An arginine on a strand of the target stands out at this site, a positive charge with leucine, valine and methionine for neighbors and with helices and loops around it. The target is a DUF6950 domain-containing protein from Sphingomonas, and the binder is an antibody Fv.

Target sequence: MSAVMIRRRDAAQATLDHFSGRPFAWGGSDCARLIAWHLRRLGYKPGLSRGGPYKSALGAHRALARAGFASLDQWLEWMGLAPIPPAAAIVGDIVKGTGDDVFGALGVCLGNGRLLGYSEEAEGAVVMQAIDLAAAWRAEPR

Starting design: VH: QVQLQESGPGLVKPSQTLSLTCSFSGFSLSDKEAEVGWIRQPSGKGLEWLAHISGYDLIAYNPSLKSRLTISKDTSKNQVSLKITSVTAADTAVYFCAHYQILQLGLMYWGQGTLVTVSS VL: DIQMTQSTSSLSASVGDRVTITCRASQSVYNALNWYQQKPGKAVKLLIYYADSLQSGVPSRFSGSGSGTDYTLTISSLQQEDFATYFCQQDHRNLWTFGQGTKLEIK

A model of the two together, with the target as the first chain:
């Protein structure tokens, strides 16, 4: 297995281990921070701290705007993650579900149609079957 | 050491429900990352994935069979069960269970399989 | 669904031969391609995962290669115990799907 794929799997495993069992909390353990933590393991500099603290969904949207981003999609692309077809996502890439939550629905691809992510109702990060992906981004290790 | 063994009825009449049990040792579904899957093989033919279940209670079914399949687990007994309703001769196959971890690529551990024949 | 095709259903070879078995996916699987060995009355054995990674305890005469849609399993010097049926399988996305199998027989 290639060194690149080992890094991707190790980052995905570390993210699963770190966030599994951590309750969802805006500004603490939420989907944006899970993605940022994961991408930091792949050598990215996510830059979300510029948005400051927040404690709610509305606060999270305002913090994203203060960090200079209109959306999480724009934030990912600003970091240098290229958009890819959802069918091309591999372990460690970032995926987006088809839900109505404009701020949420991002996760880390685990392969075989599975992803790691948060929902507001979950007891920590959960592994989900990703039936309907709307978007994906290539997270090449750096 | 990881071991899995399938058990089933051997012979089932058409239209009945086929019930299968996978009994295992060397891992537990209290490990949320552990998975058990079911695969079948008709005589002289290829392998077909049916379903899997994890310690996270992630359940997936083959869409072509989903309406007839139910997978469940009994973590304390180290067992996973599969039910297939309204069986026909097309369900005659060897049935395998297999274990892997969510981030592991490949079906690392397999049982020896159990033959189920659907016949009048 | 991603269809997996093993174009050769049966292959005859002698002990000591170099054997290559091929597998083609209907779309790219990004090296999420595994190889299995099946013998009658025995548990199926994982040989190769992620296209080219040798599973622990599998002899080094087995190797995998390929990318995109085209993958191969190679046995560098066939041994008596290698006569079996070999399956490829993708676990890239959606459903796990398997090739039809290639039976390796004694010449």
């Amino acid at each position: 297995m290639s060194a690149v794929m080992i890094r991707r799997r190790d980052a995905a495993q570390a993210t699963l281990d770190h966030f599994s069992g951590r309750p969802f909390a805006w500004g603490g353990s939420d989907c944006a921070r899970l993605i940022a933590w994961h991408l930091r393991r792949l050598g990215y500099k996510p830059g979300l701290s510029r948005g400051g603290p927040y404690k709610s969904a509305l606060g999270a949207h305002r913090a994203l705007a203060r960090a200079g981003f209109a959306s999480l999609d724009q934030w990912l692309e600003w970091m240098g993650l290229a958009p890819i077809p959802p069918a091309a996502a591999i372990v460690g890439d970032i995926v987006k579900g088809t839900g109505d939550d404009v701020f949420g629905a991002l996760g880390v691809c685990l392969g075989n149609g599975r992803l790691l992510g948060y929902s507001e109702e979950a007891e920590g990060a959960v592994v989900m079957q990703a039936i309907d992906l709307a978007a994906a981004w290539r997270a090449e290790p750096r | 050491q990881v071991q899995l063994q399938e058990s089933g009825p051997g012979l089932v009449k058409p239209s009945q429900t086929l019930s299968l049990t996978c009994s295992f040792s060397g891992f537990s579904l209290s490990d949320k990352e552990a998975e058990v899957g079911w695969i079948r093989q008709p005589s002289g033919k290829g392998l077909e994935w049916l379903a899997h279940i994890s310690g996270y209670d992630l359940i997936a079914y083959n869409p072509s069979l989903k309406s007839r399949l139910t997978i469940s687990k009994d973590t304390s007994k180290n067992q996973v069960s599969l039910k297939i309703t309204s069986v026909t001769a097309a369900d005659t196959a060897v049935y395998f269970c297999a274990h892997y971890q969510i981030l592991q690529l490949g079906l690392m551990y397999w049982g020896q399989g159990t033959l189920v024949t659907v016949s009048s | 669904d991603i269809q997996m095709t093993q174009s050769t259903s049966s292959l005859s070879a002698s002990v000591g031969d170099r054997v290559t078995i091929t597998c083609r996916a209907s779309q790219s699987v990004y090296n999420a391609l595994n190889w299995y060995q099946q013998k009658p009355g025995k548990a199926v054995k994982l040989l190769i995962y992620y296209a080219d990674s040798l599973q622990s305890g599998v002899p080094s005469r087995f190797s995998g290669s390929g990318s995109g849609t085209d993958y191969t399993l190679t046995i560098s010097s066939l041994q008596q115990e290698d006569f079996a049926t070999y399956f490829c399988q993708q676990d890239h996305r959606n459903l796990w799907t398997f090739g039809q199998g290639t039976k390796l027989e004694i010449k």

Nothing here is measured at the bench; both the structures and the effects of substitutions are computed. Numbering runs sequentially along each chain. Binder residues are marked heavy or light, and all others belong to the target.

The arginine, Arg114, forms a salt bridge with heavy Glu35 in the starting Fv, our first working design.

The first variant changes heavy tyrosine 56 to valine and light aspartate 91 to arginine. The tyrosine rests on Leu16 and Val127 and hydrogen-bonds to Ser20, while the aspartate pairs backbone to backbone with Asn112. Predicted affinity falls sharply. No reliable pose emerges, and the two effects cannot be separated.

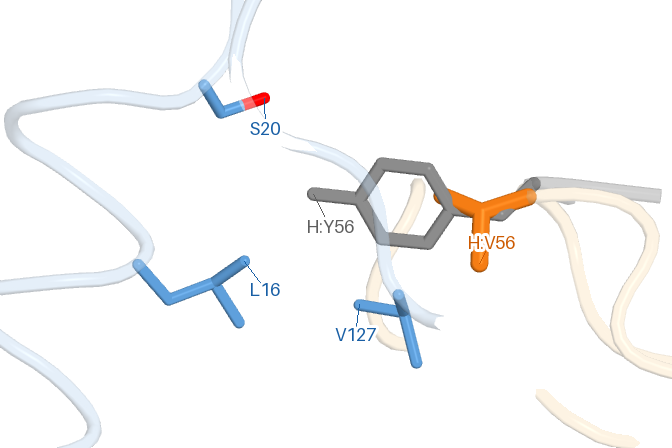
Heavy tyrosine 56 (gray) to valine (orange), overlaid on the earlier pose, with target Leu16, Ser20 and Val127 in blue. These views use one predicted model apiece and draw its polar contacts as dashes; some don't hold up in repeat predictions, and the text doesn't count them.

Changing light tyrosine 50 to asparagine replaces a ring that lies against Met1 and Met5. There is a steep fall in predicted affinity, and the binder cannot be placed with confidence. A short amide probably cannot cover the methionines as a ring does.

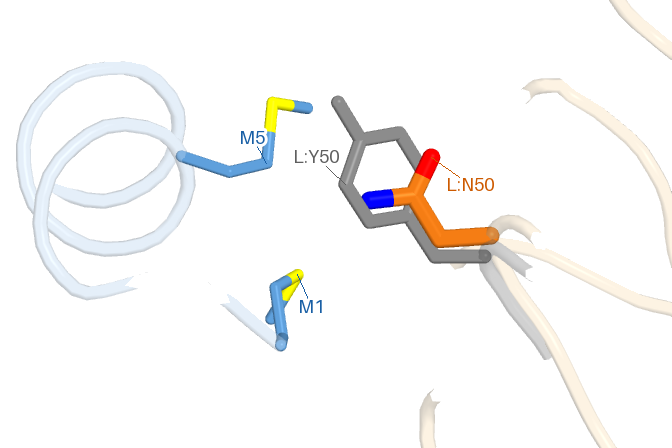
Light tyrosine 50 to asparagine, overlaid on the earlier pose beside Met1 and Met5.

In CDR-L3, light arginine 93 to threonine shortens a side chain that contacts Ala87. Predicted affinity rises greatly, and this becomes the working design. The threonine only grazes Asn112 and Gly113, but light His92 gains a backbone hydrogen bond with Gly113, heavy His52 bonds to Arg114, and light Tyr49 meets Met1. The smaller residue may let the whole Fv seat better.

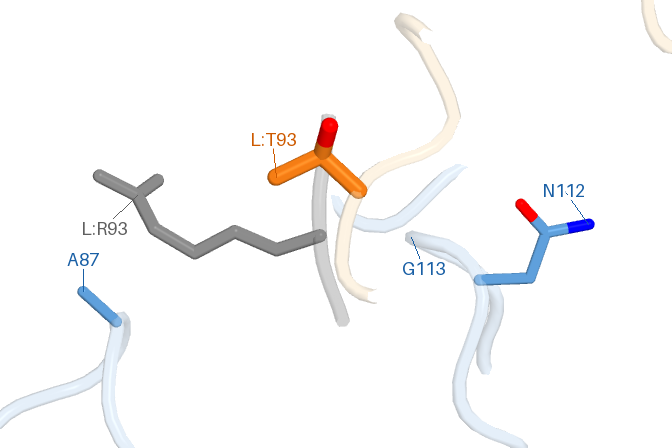
Light arginine 93 to threonine, with Ala87, Asn112 and Gly113.

The next variant pairs heavy tyrosine 100 to glutamine with light tyrosine 30 to aspartate. The heavy tyrosine brushes Asn112 and Arg114; the light one covers Ala88 and Ile90. Predicted affinity falls. The glutamine finds no stable contact, the aspartate keeps only Ile90, and light His92 loses its bond to Ala87. A charge may suit this nonpolar patch poorly, though either substitution could be responsible.

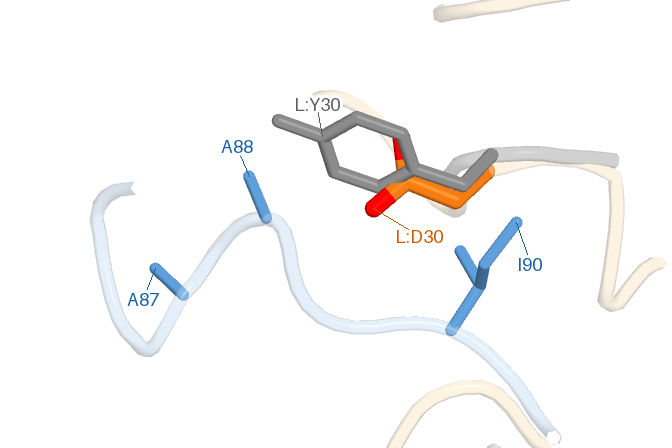
Light tyrosine 30 to aspartate, with Ala87, Ala88 and Ile90.

Heavy leucine 103 to serine comes with light tryptophan 96 to histidine. The leucine nestles among Ala12, Gln13 and Leu110, and the tryptophan hydrogen-bonds to Asn112. Together the substitutions bring a large fall in predicted affinity, leaving no dependable pose. Lost hydrophobic bulk is a plausible cause, at either position or both.

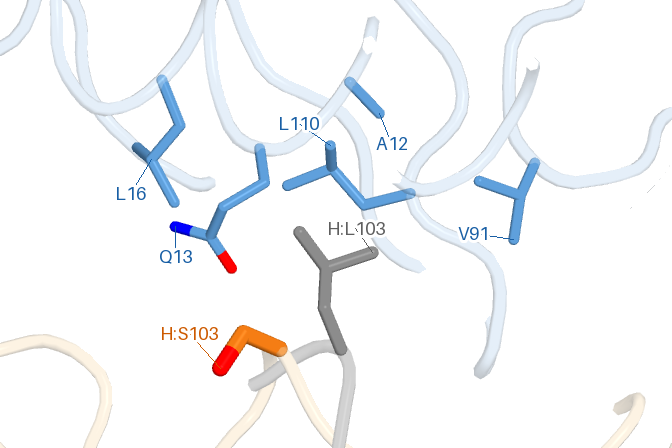
Heavy leucine 103 to serine, overlaid on the earlier pose near Ala12, Gln13 and Leu110.

Heavy tyrosine 56 to tryptophan enlarges a ring that now lies on Val126 and Val127. Predicted affinity holds steady, so the tyrosine stays. Tryptophan covers the same valines, and its extra surface seems to add little.

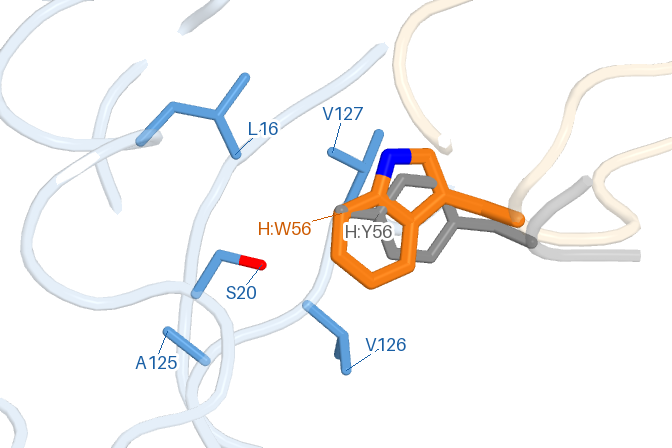
Heavy tyrosine 56 to tryptophan, with Val126 and Val127.

Nearby in CDR-H2, heavy leucine 58 to lysine alters a side chain set against Arg114, Val127, Met128 and Gln129. Predicted affinity falls. Lysine merely skims Val127 and Gln129, probably because it lacks leucine's branched shape and brings a positive charge toward Arg114.

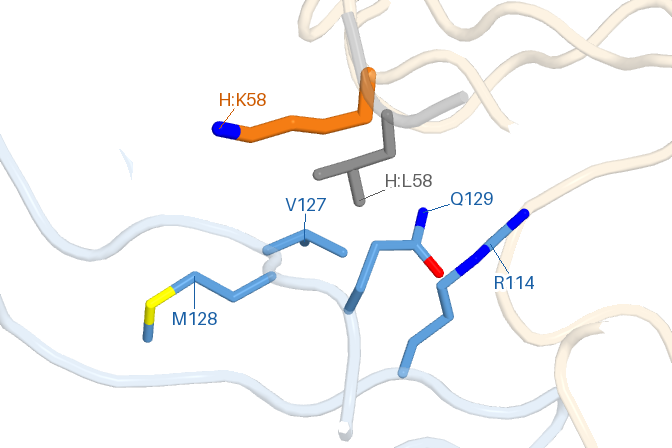
Heavy leucine 58 to lysine, with Arg114, Val127, Met128 and Gln129.

In CDR-H3, heavy glutamine 101 to arginine replaces a residue with no lasting hold on the target. Predicted affinity rises, and the substitution joins the working design. Arginine makes no stable contact either, so the contacts leave the gain unexplained.

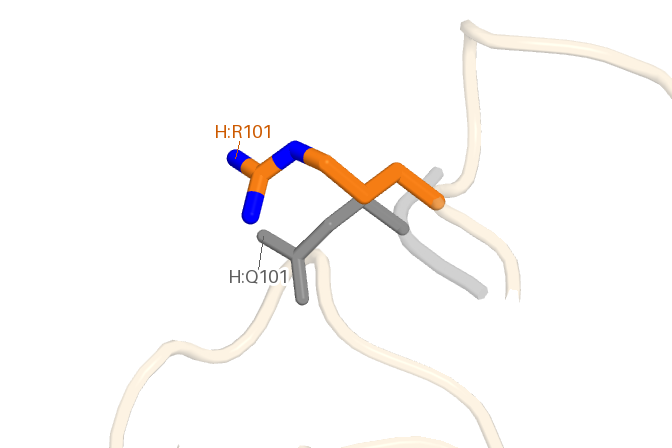
Heavy glutamine 101 to arginine, with no target residue near enough to draw.

Heavy tyrosine 56 to threonine takes the ring away from Val126 and Val127. This leaves predicted affinity about level, and the working design stands. Threonine only just reaches Val127, suggesting that extensive packing here is dispensable.

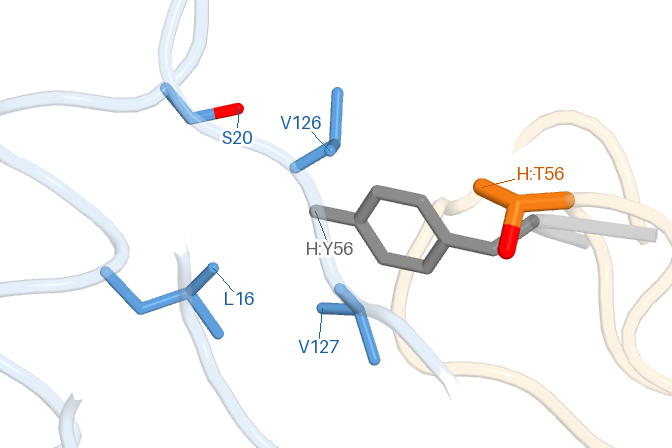
Heavy tyrosine 56 to threonine, with Leu16, Ser20, Val126 and Val127.

Light tyrosine 50 to phenylalanine removes the hydroxyl from a ring currently resting on Met5. Predicted affinity falls. Phenylalanine still lies on Met5, so the contacts offer no explanation, but a ring alone appears insufficient.

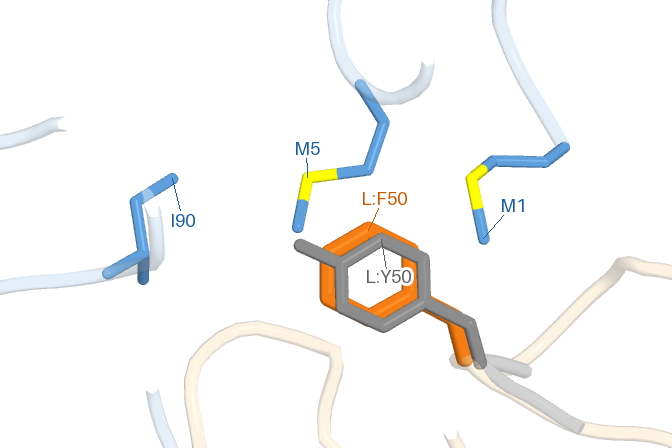
Light tyrosine 50 to phenylalanine, with Met1, Met5 and Ile90.

Heavy tyrosine 56 to methionine trades the ring on Val126 and Val127 for a flexible chain. A fall in predicted affinity follows. Methionine keeps Val127, while hydrogen bonds from heavy Ile59 to Gln129 and light Trp96 to Asn112 disappear. Since threonine is tolerated with less contact, the cost may lie in wider rearrangement.

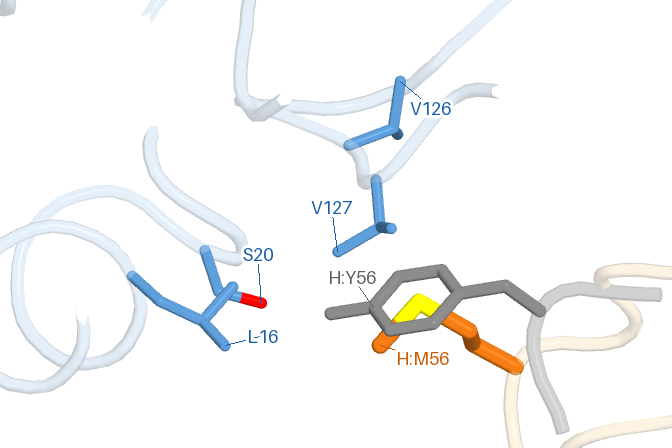
Heavy tyrosine 56 to methionine, with Val126 and Val127.

Another variant combines heavy tyrosine 100 to glycine with heavy leucine 105 to phenylalanine. The tyrosine lightly touches Asn112 and Arg114, and the leucine has no consistent target partner. Predicted affinity rises, and both enter the working design. The new ring settles on Val91, while glycine makes no stable contact. At Asn112, a hydrogen bond from the light Asp91 backbone replaces that from light Trp96. Added nonpolar packing, a freer loop, or both could explain the gain.

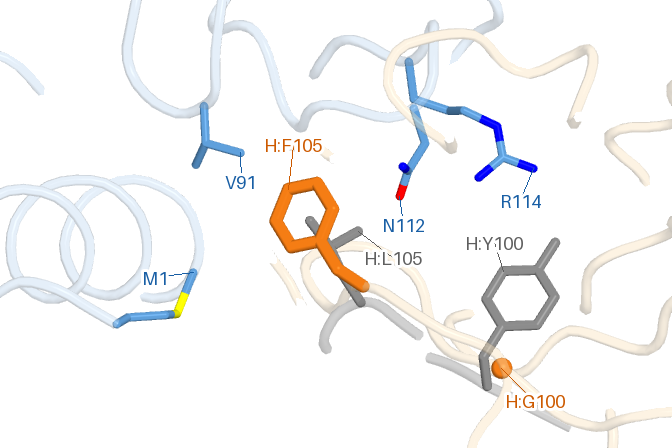
Heavy leucine 105 to phenylalanine and heavy tyrosine 100 to glycine, with Met1, Val91, Asn112 and Arg114.

Heavy tyrosine 56 to tryptophan returns in this new background, where the tyrosine contacts only Val127. Predicted affinity is essentially unchanged, and tyrosine is retained. Tryptophan also reaches Ser20 and Val126, so broader contact need not mean tighter predicted binding.

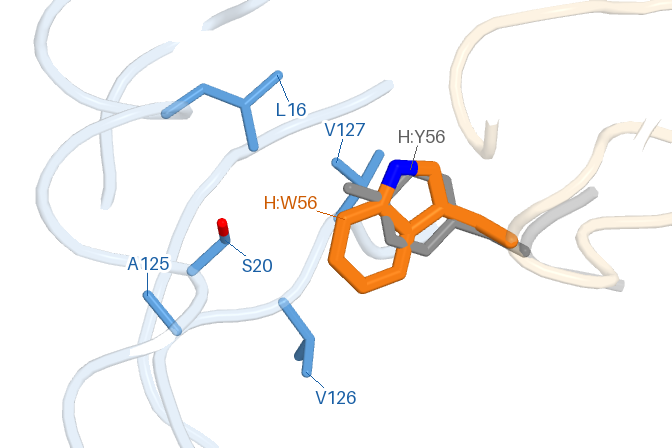
Heavy tyrosine 56 to tryptophan, with Ser20, Val126 and Val127.

Heavy tyrosine 56 to isoleucine and light tyrosine 30 to serine replace the ring on Val127 and the ring on Ala88 and Ile90, respectively. With this pair, predicted affinity falls. Isoleucine keeps Val127, but serine scarcely reaches its patch, and heavy Phe105 shifts from Val91 to Gly111. Uncovering Ala88 and Ile90 may contribute, although neither substitution is tested alone.

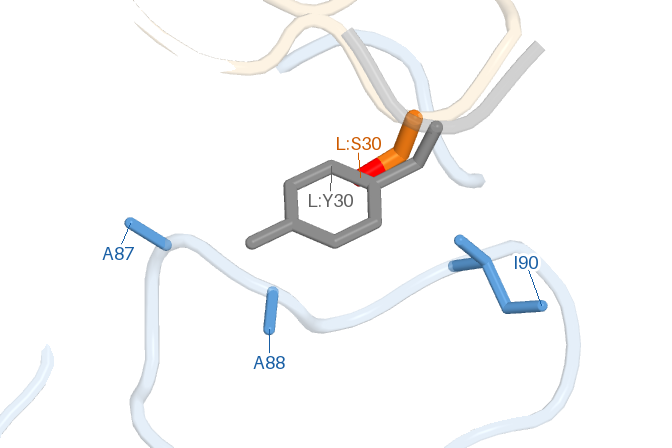
Light tyrosine 30 to serine, with Ala87, Ala88 and Ile90.

Heavy glutamate 33 to lysine accompanies light asparagine 94 to isoleucine. The glutamate hydrogen-bonds to Gln13, leans on Leu16 and sits near the like charge of Asp17; the asparagine bonds to Gln129 and, through its backbone, Asn112. Predicted affinity hardly moves, and neither substitution is kept. Lysine preserves the Gln13 and Leu16 contacts without the charge conflict, while isoleucine exchanges hydrogen bonds for packing against Gly113 and Gln129. The effects may cancel, or both may be small.

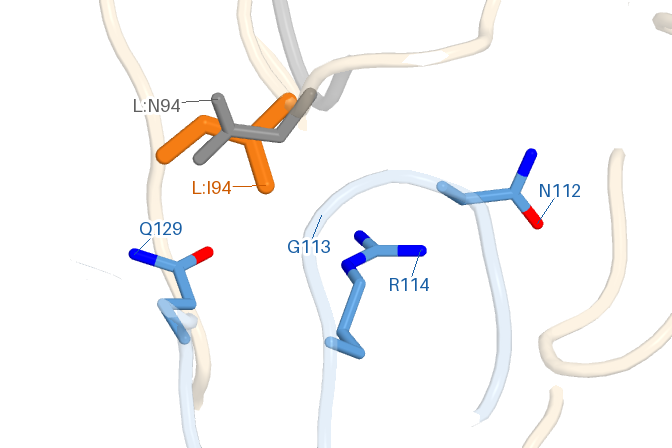
Light asparagine 94 to isoleucine, with Asn112, Gly113, Arg114 and Gln129.

Light serine 53 to glycine removes a side chain that touches Met1 and hydrogen-bonds to its backbone. Predicted affinity stays about the same, and serine remains. Glycine makes only glancing contact, but heavy Leu103 gains Val91 and light Thr93 bonds to Asn112, which may compensate.

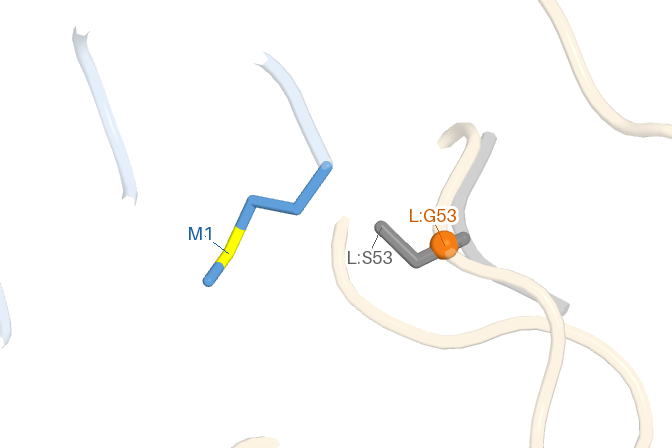
Light serine 53 to glycine, with Met1.

Heavy isoleucine 102 to tryptophan enlarges a residue in loose contact with Leu110, Arg114 and Val127. Predicted affinity falls. The indole presses against Arg114 and Val127, but light Asn94 loses its backbone bond with Asn112, so the added bulk may disturb the neighboring loop's fit.

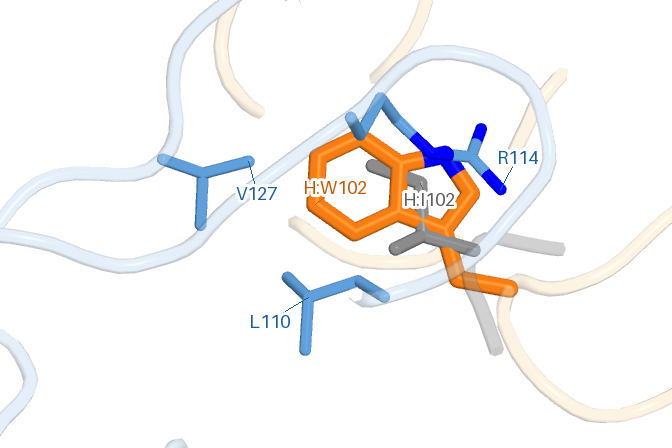
Heavy isoleucine 102 to tryptophan, with Leu110, Arg114 and Val127.

The best design of the series carries light arginine 93 to threonine, heavy glutamine 101 to arginine, heavy tyrosine 100 to glycine and heavy leucine 105 to phenylalanine. Its predicted affinity is far above that of the start, and its interface is modelled with confidence.

Final design: VH: QVQLQESGPGLVKPSQTLSLTCSFSGFSLSDKEAEVGWIRQPSGKGLEWLAHISGYDLIAYNPSLKSRLTISKDTSKNQVSLKITSVTAADTAVYFCAHGRILQFGLMYWGQGTLVTVSS VL: DIQMTQSTSSLSASVGDRVTITCRASQSVYNALNWYQQKPGKAVKLLIYYADSLQSGVPSRFSGSGSGTDYTLTISSLQQEDFATYFCQQDHTNLWTFGQGTKLEIK

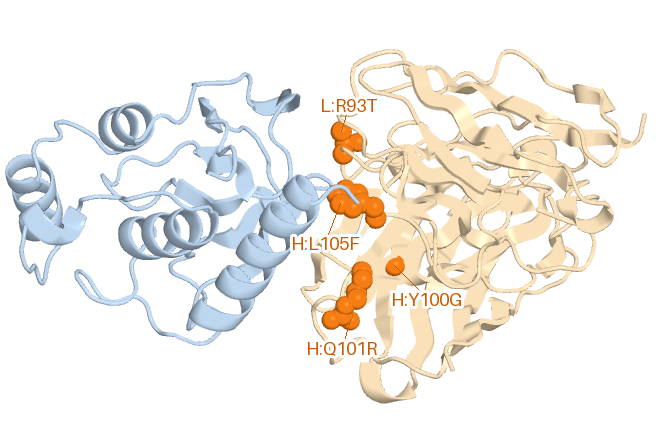
The final complex, with the target pale blue, the binder pale orange and side chains that differ from the start as orange spheres.

Against this target, the predictions favor hydrophobic and aromatic side chains over the nonpolar patches: heavy Leu58 along Val127 to Gln129, heavy Leu103 at Ala12 and Leu110, light Tyr30 on Ala88 and Ile90, and light Tyr50, hydroxyl included, on Met1 and Met5. The evidence for heavy Leu103 and light Tyr30 comes from paired substitutions. The modelled polar anchors are heavy Glu35 at Arg114 and the CDR-L3 backbone along Asn112 and Gly113. Also favored are a compact threonine at light 93, arginine at heavy 101, and heavy Gly100 together with heavy Phe105 on Val91.

Heavy 56 accepts tyrosine, tryptophan or threonine, but fares worse with methionine. The predictions further argue against lysine at heavy 58, a bulky tryptophan at heavy 102, and small polar side chains in place of light Tyr30, light Tyr50 or heavy Leu103.